The target is TmcE, a protein from Actinomycetes, and the sequence used here may be just one domain of it. The binding site is a mostly helical surface, edged by loops, where hydrophobic side chains lie among charged ones.

Target sequence: MFETLKEVLVDKLEADPEEITPEATVEDAGLDSLSIVELSIILEKDHAIAITDDELLAAPTIGDMARLMEERNAAL

The binder is a nanobody of 120 residues, starting from: QVQLQESGGGLVQAGGSLRLSCAASGSFSHILITDWDRQAPGKQRELVATIYRKGGTEYADSVKGRFTISRDNAKNTVYLQMNSLKPEDTAVYYCNALILMEDGRRVSYWGQGTQVTVSS

In silico complex, binder last:
Amino acid sequence: MFETLKEVLVDKLEADPEEITPEATVEDAGLDSLSIVELSIILEKDHAIAITDDELLAAPTIGDMARLMEERNAAL
Amino acid sequence: QVQLQESGGGLVQAGGSLRLSCAASGSFSHILITDWDRQAPGKQRELVATIYRKGGTEYADSVKGRFTISRDNAKNTVYLQMNSLKPEDTAVYYCNALILMEDGRRVSYWGQGTQVTVSS
């Protein structure tokens, strides 16, 4: 899920690809809370993964967001 | 309360150009994702183009290279520039915007649509 998440962040949300690592925060990648709202919608519409922006913001790192995506995808 | 108003549709000959506008009005905090969709008679609604809040764009393959989505934040207006129009582009075009309301709710709004007709 990490590579899927990275592709969305870079291609649709204007994140810096060099700053996206599993240990990075959303701030490290040049994203803000509104970008995370958009991310939540993209994940549901395009990837059938239901995660709220609040849950994404609660994740400490981008790697943790990817793990949350894996958990929600598997729970279907 | 938010309203989206499309304009700029009409009749044009093949090879011609039109620019559609989607103006947002009302009380809201931010416009987030905005889509242009289209629906031809007897067909399913098709996503045409998307613009994200920071300016990232995405296009359907059928319009890539001919259509450009853009935004004027001062006017709360999203545009669809349509060049090299073909008869198969004939449809009602709808804008859809995800709006962040001042109280934090996220609400999706649709316009009423604007007709584009491309004659051969």

All structures and binding outcomes here are computed predictions, and none has been measured. Residues are numbered sequentially along each chain, not by an antibody scheme. Every mutation is made in the binder and judged against the current lead, initially the starting design.

Binder Leu98, in CDR3, rests against target Ile41. Is the p.Leu98Tyr variant predicted to be the better binder? Yes, far better, and it becomes the current lead. Tyrosine keeps the Ile41 contact and also reaches target Lys45, while binder Ile33 gains contact with target Ile42. The larger ring probably covers this helix more fully.

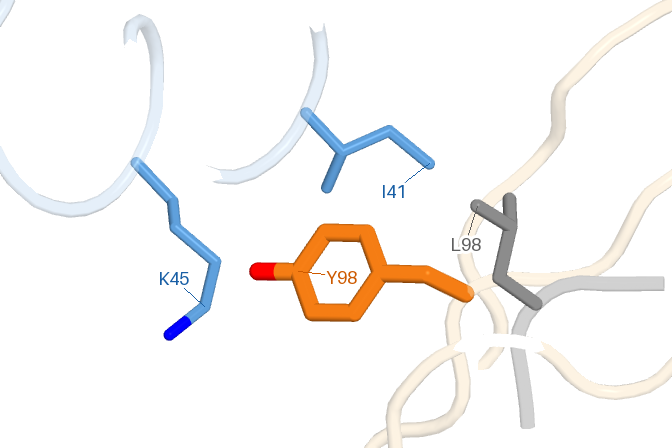
The p.Leu98Tyr mutation beside Ile41 and Lys45, with the old side chain gray, the new one orange and target residues blue. Here and below, any dashes link polar atoms that lie close in one sampled model; the text follows the consensus of the predictions, so the two can differ.

In the current lead, CDR3's Arg106 touches target Val37 and hydrogen-bonds to Ser40. Is predicted binding better after p.Arg106Lys, or not? Better, yes, so this mutation is carried forward too. Lysine keeps both contacts and adds packing against target Ile41 and a salt bridge with Asp53. Its slimmer tip may fit more easily here.

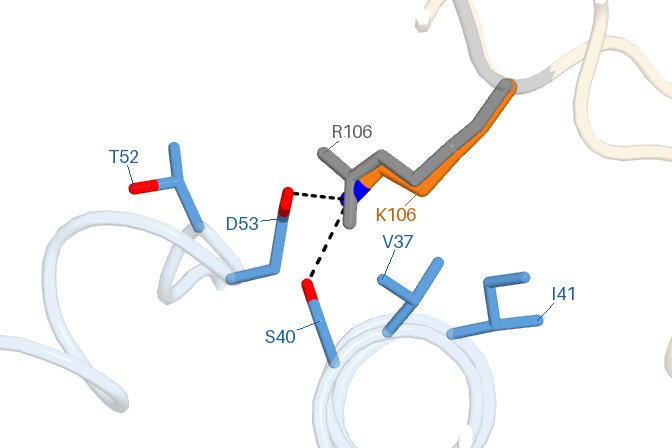
The p.Arg106Lys mutation with target Val37, Ser40, Ile41 and Asp53.

Binder Arg53, in CDR2, forms salt bridges with target Asp32 and Glu38, hydrogen-bonds to Ser35 and touches Leu34. Is p.Arg53Ala expected to bind more strongly or more weakly than the current lead? More weakly. Alanine retains only packing and a backbone hydrogen bond with Glu38, and losing the arginine's polar network is the likely cost.

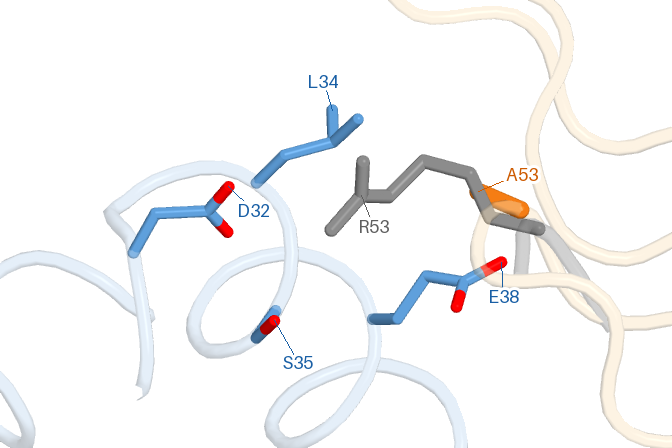
The p.Arg53Ala mutation with target Asp32, Leu34, Ser35 and Glu38.

Binder Lys106 engages target Val37, Ser40, Ile41 and Asp53. Is the p.Lys106Gly variant predicted to be the better binder? No, it is predicted to be worse. Glycine makes no lasting contact with the target, which suggests that the lysine's hydrocarbon stem and charged tip do useful work.

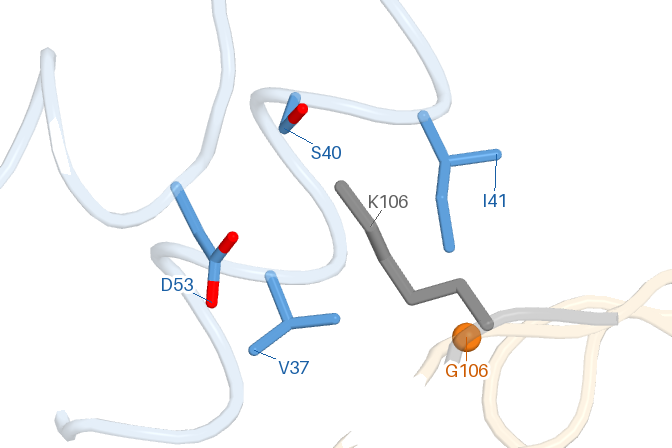
The p.Lys106Gly mutation with target Val37, Ser40, Ile41 and Asp53.

CDR2's Tyr52 lies against target Lys12 and Ile42. Is modelled binding better after p.Tyr52Asp, or not? It is far worse. The variant cannot be placed reliably on the target, so its contacts are unknown. Plausibly, a short, charged side chain cannot replace a ring lying against hydrocarbon.

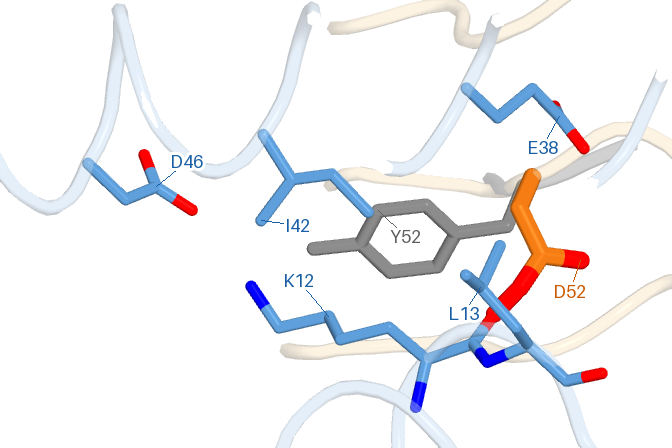
The p.Tyr52Asp mutation with target Lys12, Glu38, Ile42 and Asp46.

Binder Lys54, also in CDR2, touches target Glu14 and hydrogen-bonds to the backbone of Gly30. Is the p.Lys54Tyr variant a stronger or weaker binder in the prediction? Weaker. Tyrosine lies along target Lys12, Leu13 and Glu14 and hydrogen-bonds to the Asp11 backbone, but the Gly30 bond goes, as does binder Leu32's contact with target Val37. A positive charge may suit this acidic edge better than extra packing.

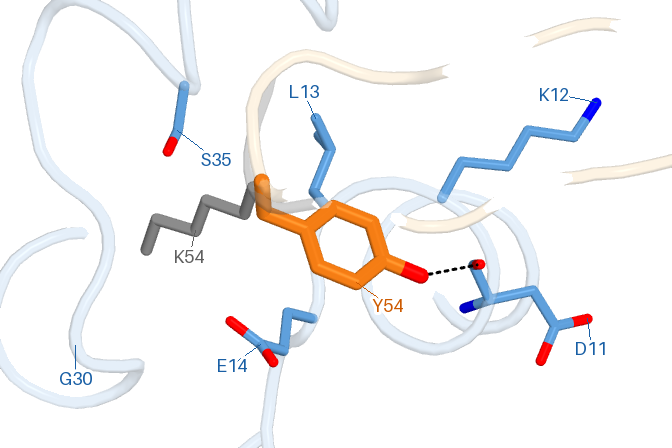
The p.Lys54Tyr mutation with target Asp11, Lys12, Leu13, Glu14 and Gly30.

In CDR1, Asp35 forms a salt bridge with target Lys45. Is the p.Asp35Ala variant predicted to be the better binder? No, the two are comparable, and the current lead stays. Alanine has no persistent target contact, so the bridge seems to add little, perhaps because water competes for both charges.

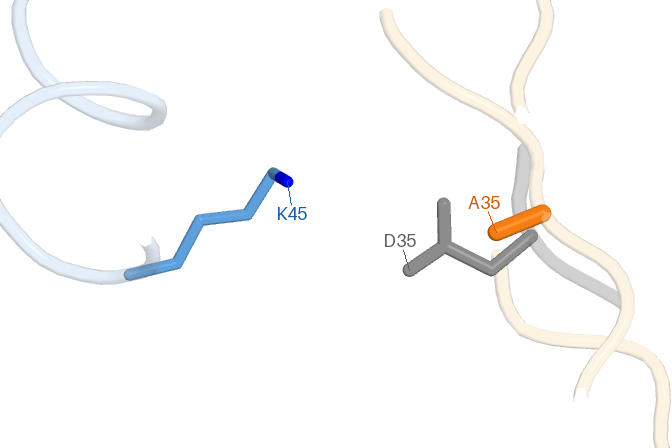
The p.Asp35Ala mutation with target Lys45.

Binder Ile33, in CDR1, nestles against target Glu38, Ile41 and Ile42. Is computed binding better after p.Ile33Arg, or not? No, it is worse. Arginine reaches target Lys45 and forms a salt bridge with Asp46, but gives up all the isoleucine's contacts. The new charge pair apparently cannot repay the lost hydrophobic packing.

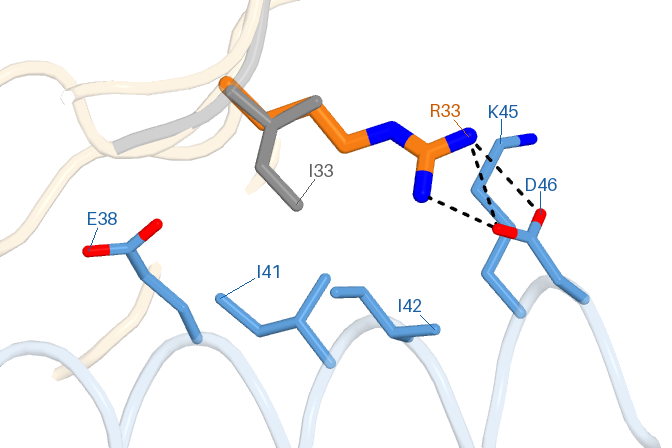
The p.Ile33Arg mutation with target Glu38, Ile41, Ile42, Lys45 and Asp46.

Binder Tyr52 still has its ring against target Lys12 and Ile42. Is the p.Tyr52Asn variant predicted to be a stronger or weaker binder than the current lead? Much weaker. Asparagine hydrogen-bonds to the Lys12 backbone but loses the packing. Since neutral asparagine fares badly just as aspartate does, the missing ring is a likelier cause than charge alone.

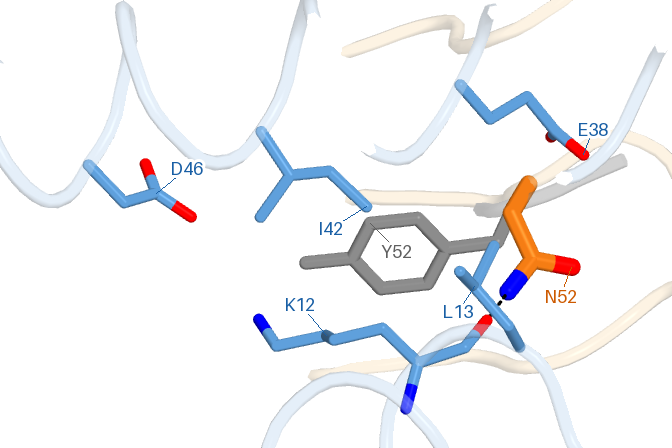
The p.Tyr52Asn mutation with target Lys12, Glu38, Ile42 and Asp46.

Binder Tyr98 covers target Ile41 and Lys45. Is the p.Tyr98Arg variant predicted to be the better binder? No, worse. Arginine touches the same residues but brings its positive charge close to that of Lys45. Repulsion probably offsets the benefit of its reach, whereas tyrosine spans the patch uncharged.

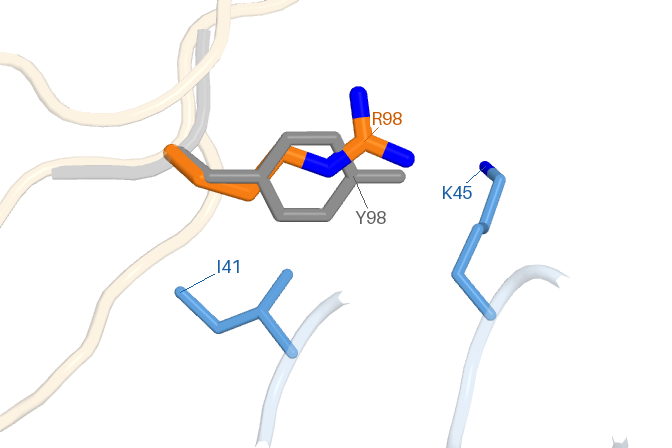
The p.Tyr98Arg mutation with target Ile41 and Lys45.

Binder Ile33 sits against target Glu38, Ile41 and Ile42. Is predicted binding better after p.Ile33Leu, or not? Not better, but about the same, so isoleucine stays. Leucine touches target Ile41 and Lys45 and makes a backbone hydrogen bond with Glu38. Unlike arginine, it keeps a hydrophobic group on Ile41, which may matter more than exact shape.

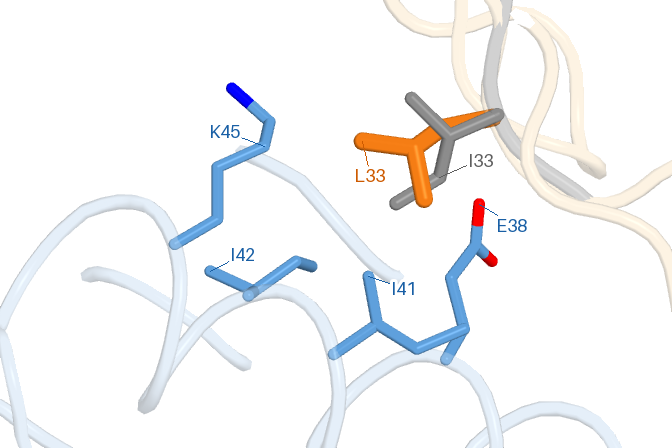
The p.Ile33Leu mutation with target Glu38, Ile41, Ile42 and Lys45.

CDR1's Leu32 leans on target Val37. Is p.Leu32Lys expected to bind more strongly or more weakly than the current lead? Far more weakly. No dependable bound arrangement emerges, so there are no new contacts to explain the result. One possibility is that a charge is costly to bury against this hydrophobic patch.

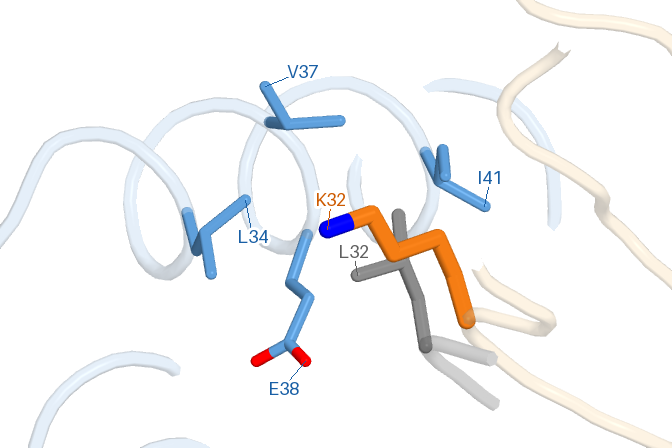
The p.Leu32Lys mutation with target Leu34, Val37, Glu38 and Ile41.

Binder His30, in CDR1, touches target Leu34. Is the p.His30Gly variant predicted to be the better binder? No, it is predicted to be worse. Glycine makes no stable contact, binder Leu32 loses target Val37, and binder Lys106 loses its bond to target Ser40. The histidine may both cover Leu34 and steady the loop.

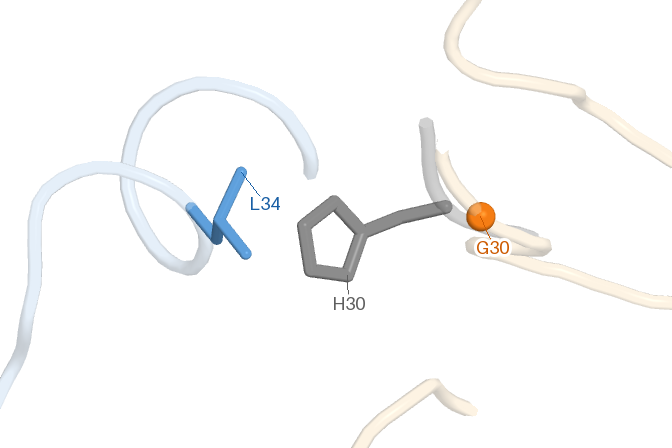
The p.His30Gly mutation with target Leu34.

Binder Arg53 ties together target Asp32, Leu34, Ser35 and Glu38. Is modelled binding better after p.Arg53Lys, or not? It is far worse. Despite its charge, lysine keeps only the Glu38 packing and backbone bond seen with alanine. Arginine's broad guanidinium group, which can bond to several partners at once, seems to be what counts. The contacts do not explain why the drop is larger than with alanine.

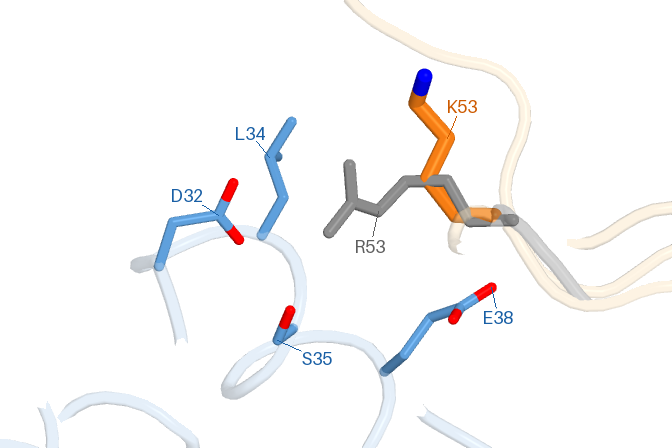
The p.Arg53Lys mutation with target Asp32, Leu34, Ser35 and Glu38.

Gly56, in CDR2, only grazes target Glu14. Is the p.Gly56Pro variant predicted to be a stronger or weaker binder than the current lead? Stronger, and it takes over as the current lead. Proline presses against target Lys12 and Glu14. Its ring adds contact surface and may also stiffen the loop in a shape suited to the target.

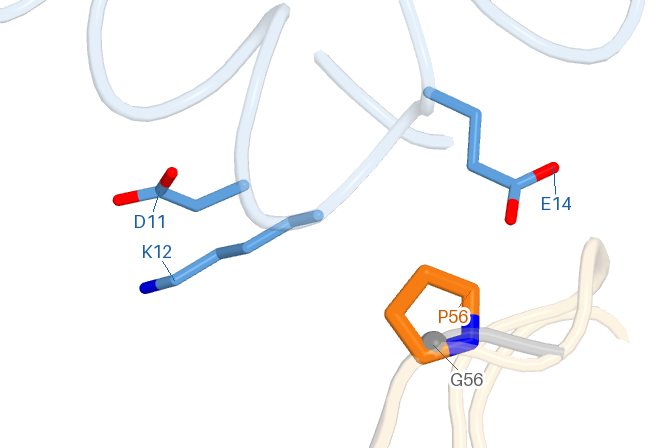
The p.Gly56Pro mutation with target Asp11, Lys12 and Glu14.

In this lead, binder Leu32 touches both Val37 and Ile41 of the target. Is the p.Leu32Ser variant predicted to be the better binder? No, worse. Serine trades that packing for a hydrogen bond to target Glu38, which loses its salt bridge with binder Arg53. Taken with the lysine variant, this suggests that the position needs a hydrophobic side chain.

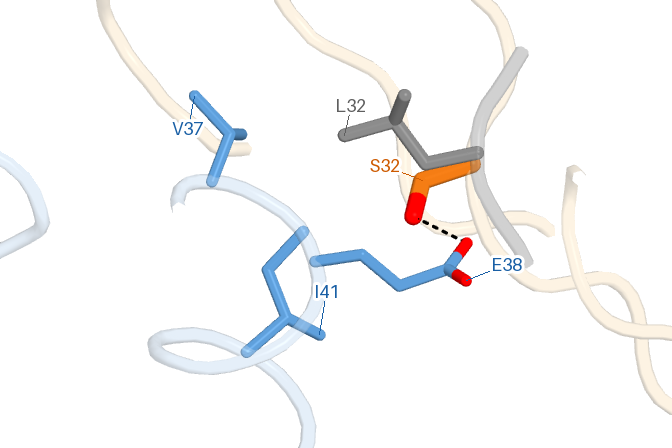
The p.Leu32Ser mutation with target Val37, Glu38 and Ile41.

The best design overall is p.Gly56Pro/p.Leu98Tyr/p.Arg106Lys, predicted to bind far better than the starting nanobody, with a confidently modelled interface.

Its sequence is: QVQLQESGGGLVQAGGSLRLSCAASGSFSHILITDWDRQAPGKQRELVATIYRKGPTEYADSVKGRFTISRDNAKNTVYLQMNSLKPEDTAVYYCNAYILMEDGRKVSYWGQGTQVTVSS

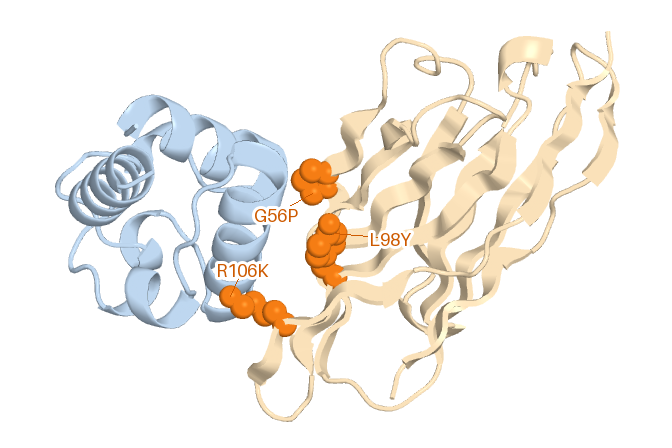
The whole final complex, with the target pale blue, the binder pale orange and the side chains that differ from the start as orange spheres.

The predictions favor a binder that covers the target's hydrophobic patch of Leu34, Val37, Ile41 and Ile42. That means keeping histidine at binder position 30, leucine at 32, isoleucine or leucine at 33, and tyrosine at 52 and 98. Around the patch they favor arginine at 53 for target Asp32, Ser35 and Glu38, lysine at 54 near target Glu14, proline at 56 against target Lys12 and Glu14, and lysine at 106 for target Ser40 and Asp53. Binder Asp35 appears dispensable.

The predictions argue against small polar or charged replacements for the hydrophobic and aromatic side chains, a positive charge at 98 beside target Lys45, and glycine at 30 or 106. They also warn against treating arginine and lysine as interchangeable, since position 53 prefers the first and position 106 the second.